Target, a peptide deformylase from Eubacteriales: MVRPIVKDKFLLSQKSAPADKNDLQTAQDMVETIAAHAEECVGMAANMIGVLKRIIVFQDLNRYIVMINPVIKWASPETYETNEGCLCHEGAKNVTRHEEIDVEFLDMRMKKCRVKYSGITAEIIQHEMDHLEGILI

Starting nanobody: QVQLVESGGGLVQPGGRLRLSCAASGFDFSTAYMQWYRQSPGTERELVAAILARNGKTDYGDSVKGRFTISRDNAKTTVYLEMNSLKPEDTATYYCSAIQGSKIYWGRGTQVTVSS

Modelled complex:
Amino acid sequence: MVRPIVKDKFLLSQKSAPADKNDLQTAQDMVETIAAHAEECVGMAANMIGVLKRIIVFQDLNRYIVMINPVIKWASPETYETNEGCLCHEGAKNVTRHEEIDVEFLDMRMKKCRVKYSGITAEIIQHEMDHLEGILI
Amino acid sequence: QVQLVESGGGLVQPGGRLRLSCAASGFDFSTAYMQWYRQSPGTERELVAAILARNGKTDYGDSVKGRFTISRDNAKTTVYLEMNSLKPEDTATYYCSAIQGSKIYWGRGTQVTVSS
Repeated sequence: MVRPIVKDKFLLSQKSAPADKNDLQTAQDMVETIAAHAEECVGMAANMIGVLKRIIVFQDLNRYIVMINPVIKWASPETYETNEGCLCHEGAKNVTRHEEIDVEFLDMRMKKCRVKYSGITAEIIQHEMDHLEGILI
Repeated sequence: QVQLVESGGGLVQPGGRLRLSCAASGFDFSTAYMQWYRQSPGTERELVAAILARNGKTDYGDSVKGRFTISRDNAKTTVYLEMNSLKPEDTATYYCSAIQGSKIYWGRGTQVTVSS
């Protein structure tokens, strides 16, 4: 189900709790919601649909990737500054990002995965993971 | 406020070449991830080429590798697509896009038609 985008800064500033198999419908709703906003959005955290669970979805090439309980296990010492915006607020903010990250997560089958990301995909993942910490970005 | 304006499209014969331009404004171009996509009628948009701001690293769709080259000019806030050895299957509307965080922006597109 496509869900409304949350703009409430109080809700968006809360930390998200771990997700489990009972949250898979939320993950499916996030896939449908990000697809409905494909002309303006390439990444989303669950708090953006009003659910404080540690789930992110993002576009990778021609498909959407869901990460449940993502954890950065390693991040490169090399960083850069960039400018990032989001659907949930106006404008863009300057942030510092790692060039490479190694991420451990569960997929939609609750199966453990660990993948290294670089480039724009790594940037998007770091952006969405900030939302899980209640960082307004 | 964000604008991406493509130009340089047109009709060209197979084996020909074109250069597309995308003039950008309304955002910090120097940090933006810039892309070219294309779409033919009845298909989904597909990634053609992309370029990272900070190190100029490029990526290409498999069907255009070796034939197309993406580049950027930060002083002119413009991204380019050099298209060589054009084929009829390259016929599409070509779109410029920019990614900043979770936001993506699109231009209106420019038509490229490769026909004998």

The site includes the target's loop from Ala38 to Val42, a strand from Tyr80 to Gly85 with the loop after it, and a helix carrying Ile120, Glu123, Ile124, His127 and Glu128. Numbering is sequential along each chain, with no antibody scheme. All structures and binding changes here are computed, not measured. Every mutation is in the nanobody, and each variant is built on and compared with the current lead, initially the starting design.

The first variant is I104H in CDR3, where isoleucine lies against target Glu40, Cys41 and Val42 and makes a backbone hydrogen bond with Glu40. It ranks lower. No reliable binding pose emerges, and a polar ring may be a poor substitute for an aliphatic group beside Cys41 and Val42.

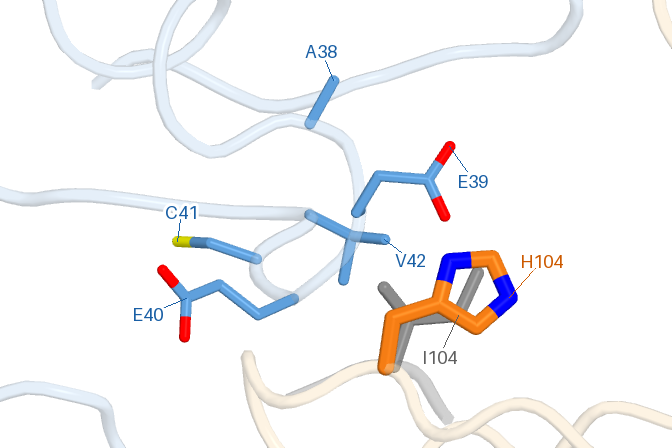
I104H beside target Glu40, Cys41 and Val42, with the old side chain gray, the new one orange and the target blue. Only one of the repeated predictions is pictured each time, with dashes for its possible hydrogen bonds; the text follows the consensus of the predictions, so the two can differ.

Next come D28S and Y33L in CDR1. Asp28 touches target Asn83, and Tyr33 rests on target Ile120. Predicted affinity is lower, and the model cannot place the nanobody with confidence. Both side chains shrink, so either could be losing useful contact.

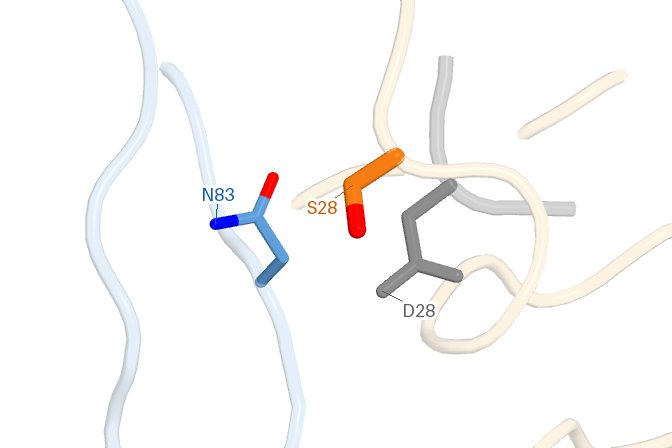
D28S beside target Asn83.

S102W and I104T change CDR3 together. Ser102 pairs its backbone with target Val42 and Gly85, touches Gly43 and hydrogen-bonds to His127, while Ile104 covers the Glu40 to Val42 stretch. This variant ranks far lower, with no dependable pose. Tryptophan may be too big for the serine's space, and threonine offers less hydrophobic surface than isoleucine, but their effects can't be separated.

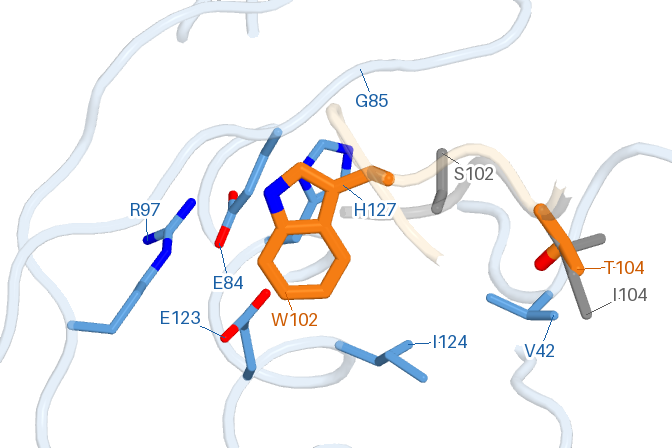
S102W and I104T laid onto the lead's pose, with target Val42, Gly85 and His127.

In CDR2, R54L replaces an arginine that leans on target Tyr80 and forms a salt bridge with target Glu99. Predicted affinity drops and the pose becomes uncertain. Leucine cannot pair with a carboxylate, which is the likely cost.

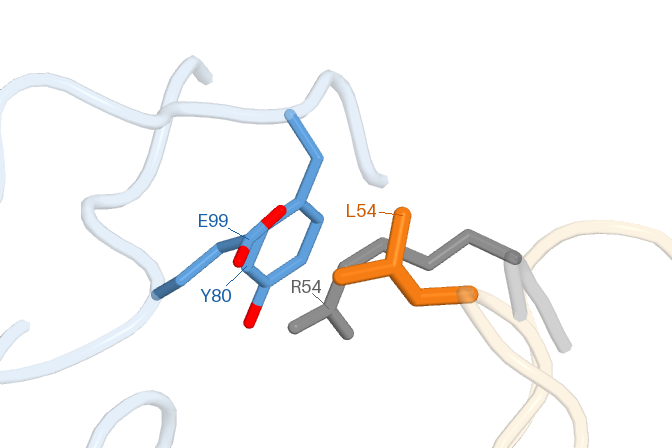
R54L with target Tyr80 and Glu99.

Y33V is paired with G101N. Tyr33 contacts target Ile120, while Gly101 in CDR3 only grazes the target, around Val42, Asn83 to Gly85, and the helix. The pair ranks much lower and yields no trustworthy complex. Valine may fall short of Ile120, or asparagine may bury a polar group without partners.

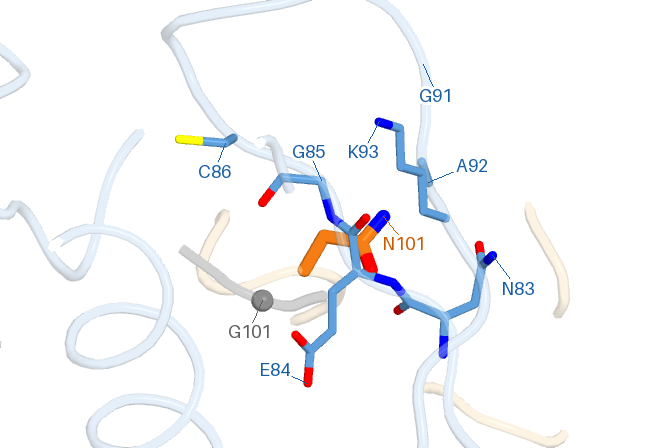
G101N laid onto the lead's pose, near target Asn83, Glu84 and Gly85.

Y33M alone swaps the ring on target Ile120 for a flexible chain. It ranks lower, without a convincing pose. Methionine is hydrophobic, so that property alone seems insufficient here.

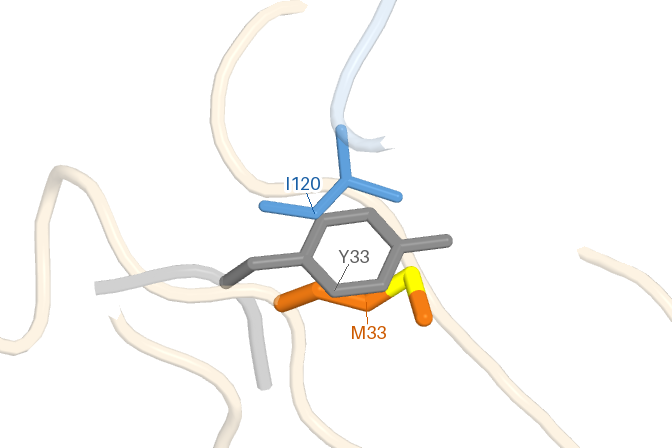
Y33M next to target Ile120.

Another variant combines T31V and Q100D. Thr31 in CDR1 touches target Thr82, and Gln100 in CDR3 hydrogen-bonds to target Asn83 and pairs its backbone with Gly85. Predicted affinity is far lower, and the binding mode is unresolved. Aspartate brings negative charge near target Glu84 and valine removes a hydroxyl, and either might contribute.

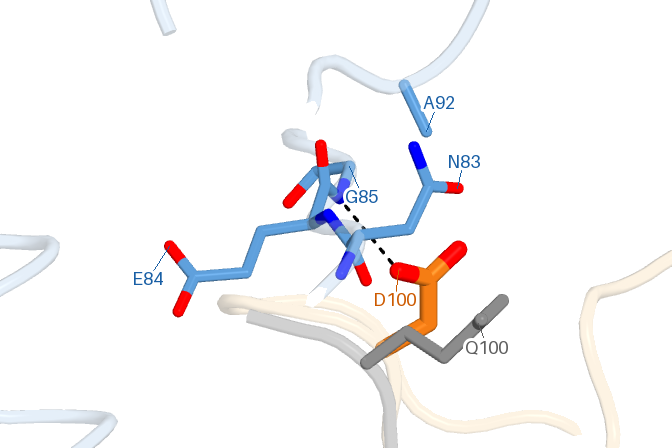
Q100D near target Asn83, Glu84 and Gly85.

Q100G and S102T alter the side chains that hydrogen-bond to target Asn83 and His127, respectively. The result ranks lower. Both positions keep their backbone pairing, and Thr102 now bonds to target Glu128 and packs more widely, including on Ile124. However, Gly100 has no bond to Asn83, and the binder's Asp28 also loses touch with it. Those losses may outweigh anything threonine adds.

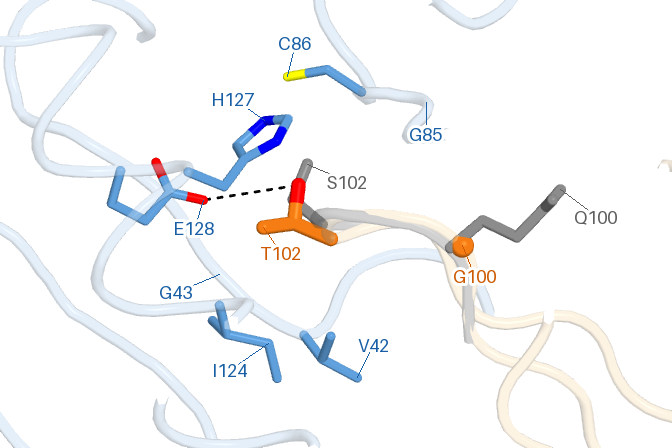
Q100G and S102T with target Val42, Gly85, His127 and Glu128.

Y33L now appears by itself, replacing the tyrosine on target Ile120. Predicted affinity is lower, and no pose can be trusted. Together with Y33M, this suggests that the ring's shape or its hydroxyl matters.

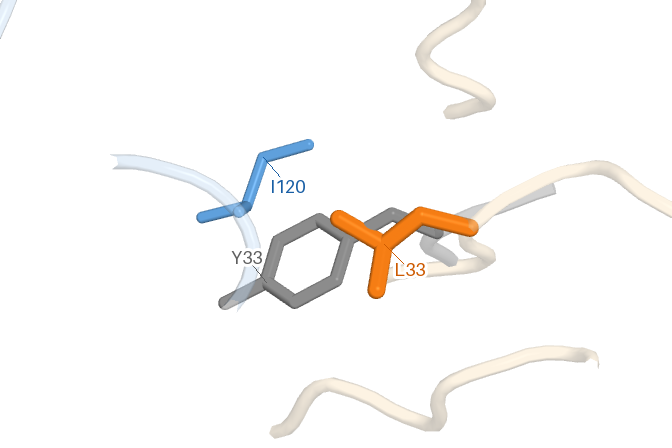
Y33L next to target Ile120.

L52H and K103M follow. Leu52 in CDR2 only brushes target Gly119 and Ile120, and Lys103 in CDR3 lies on target Gly85 and Cys86. This variant ranks higher and becomes the current lead. His52 packs against Gly119, and Met103 extends its contacts to target Glu40 and Leu87, although the binder's Ser102 loses its bond to His127. An uncharged chain plausibly suits Cys86 and Leu87, but either mutation could account for the gain.

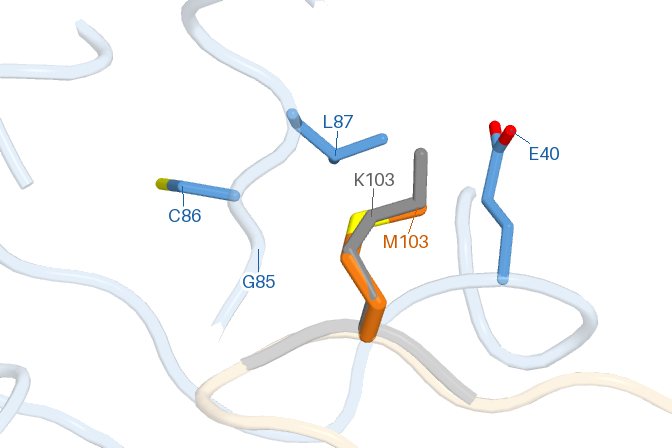
K103M with target Glu40, Gly85, Cys86 and Leu87.

T31I replaces a threonine that, in this lead, touches target Thr82 and shares a hydrogen bond with it involving the backbone. Predicted affinity falls. Isoleucine reaches both Thr82 and Asn83, but the hydrogen bond is gone, as is the contact between the binder's Asp28 and Asn83. The larger side chain may be crowding its neighbor.

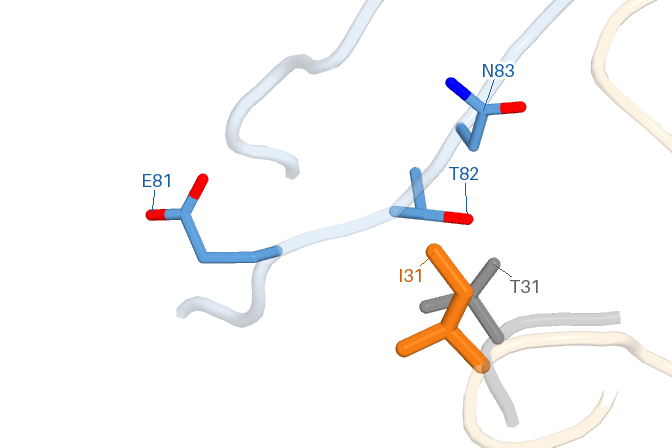
T31I beside target Glu81, Thr82 and Asn83.

D28H and Q100Y both change residues that meet target Asn83, Asp28 by packing and Gln100 by a hydrogen bond. The combination ranks lower. His28 still touches Asn83, and Tyr100 keeps the bonds to Asn83 and Gly85 while adding target Ala92. The contacts don't explain this result.

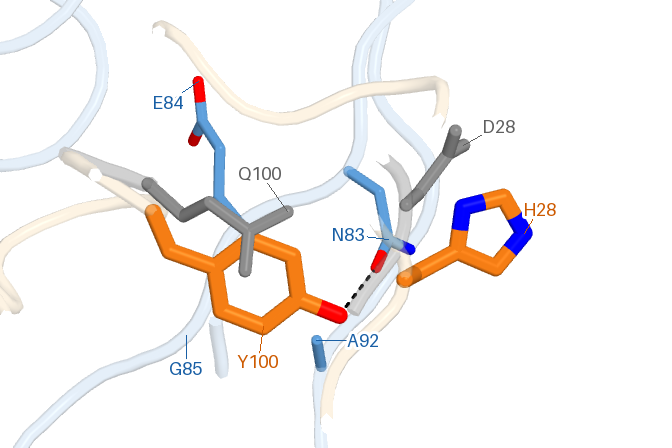
D28H and Q100Y near target Asn83, Glu84, Gly85 and Ala92.

G101V puts a side chain on the glycine that loosely faces the target's strand and helix. Predicted affinity is higher, making this the current lead. Val101 nestles against target Glu84, Ile120, Glu123, Ile124 and His127 and pairs its backbone with Gly85. The binder's Ser102 gains a hydrogen bond to Glu128, while Gln100 and Ser102 each give up one to Gly85, and Thr31 loses its bond to Thr82. Filling a partly hydrophobic gap probably outweighs those losses. The earlier G101N variant also carried Y33V, so it is not a clean comparison.

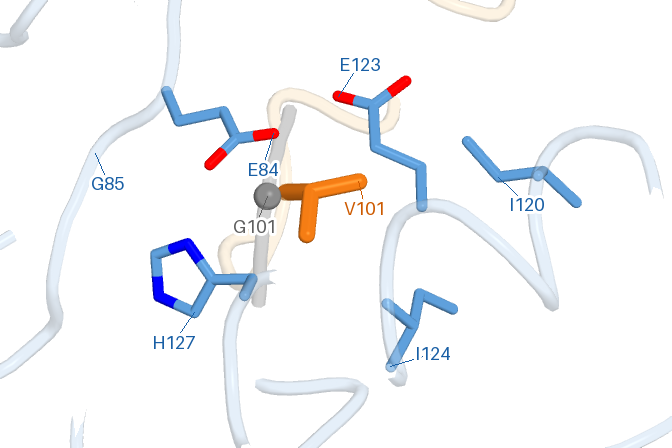
G101V with target Glu84, Gly85, Ile120, Glu123, Ile124 and His127.

H52W arrives with I99M. His52 touches target Gly119, and Ile99 in CDR3 sits on target Val42 and Ile120. The variant ranks higher, and both mutations carry forward. Trp52 spans target Tyr80, Gly119 and Ile120, while Met99 keeps the isoleucine's partners. The broader ring is an appealing explanation, though neither mutation is tested alone.

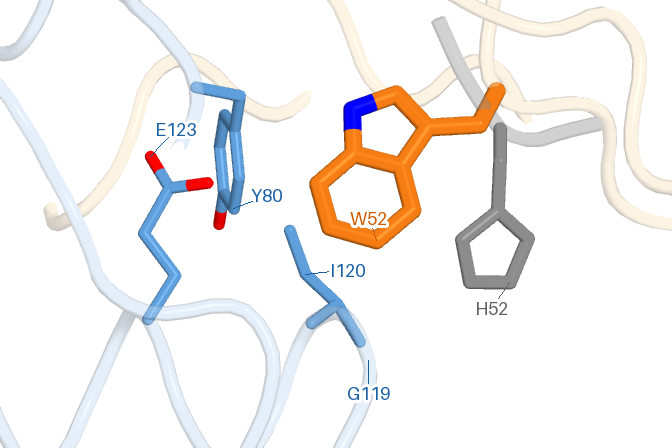
H52W with target Tyr80, Gly119 and Ile120.

Y33L is combined with S102F, replacing the tyrosine on target Ile120 and the serine that lies along target Val42, Gly43 and Gly85 and bonds to Glu128. Predicted affinity is much lower, with no credible pose. Y33L alone cost less on an earlier lead, so phenylalanine probably adds a penalty, perhaps by overfilling the space as tryptophan may have.

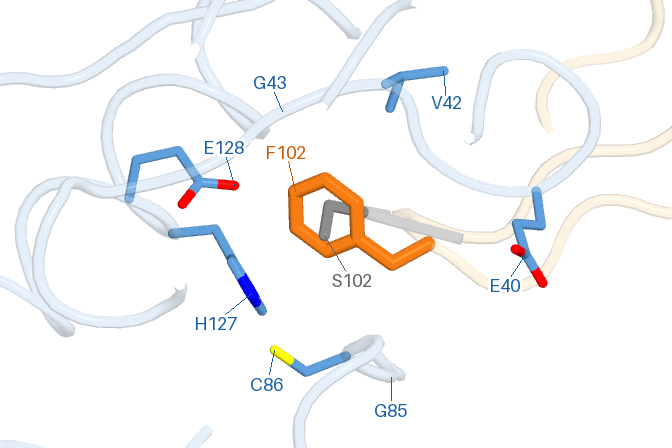
S102F among target Val42, Gly43, Gly85, His127 and Glu128.

The best design overall is the lead from H52W and I99M, which carries L52W, I99M, G101V and K103M relative to the start. It ranks far higher than the starting nanobody, and its interface is predicted with confidence.

Final sequence: QVQLVESGGGLVQPGGRLRLSCAASGFDFSTAYMQWYRQSPGTERELVAAIWARNGKTDYGDSVKGRFTISRDNAKTTVYLEMNSLKPEDTATYYCSAMQVSMIYWGRGTQVTVSS

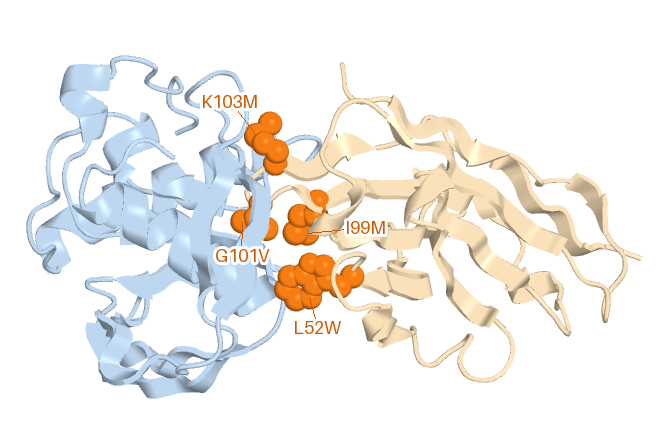
The final complex, with the target pale blue, the nanobody pale orange and the changed side chains as orange spheres.

For this target, the predictions favor a CDR3 that pairs its backbone with target Glu40, Val42 and Gly85 and fills the surrounding space with hydrophobic side chains. The clearest case is valine at binder position 101, against the helix. Ile104 is worth keeping, and Met99, Met103 and CDR2's Trp52 are favored too, though each arrived as part of a pair. Position 102 appears to need a small polar residue such as serine.

Around that core, the predictions favor keeping the binder's Tyr33 on target Ile120, Arg54 paired with target Glu99, Thr31 on target Thr82 and, less certainly, Asp28 and Gln100 at target Asn83. The framework's Arg45 and Trp106 meet target Glu39 but are untested. The substitutions to avoid are aliphatic residues at 33, polar ones at 104, loss of the charge at 54, extra bulk at 31 and, on evidence from paired mutations, large rings at 102.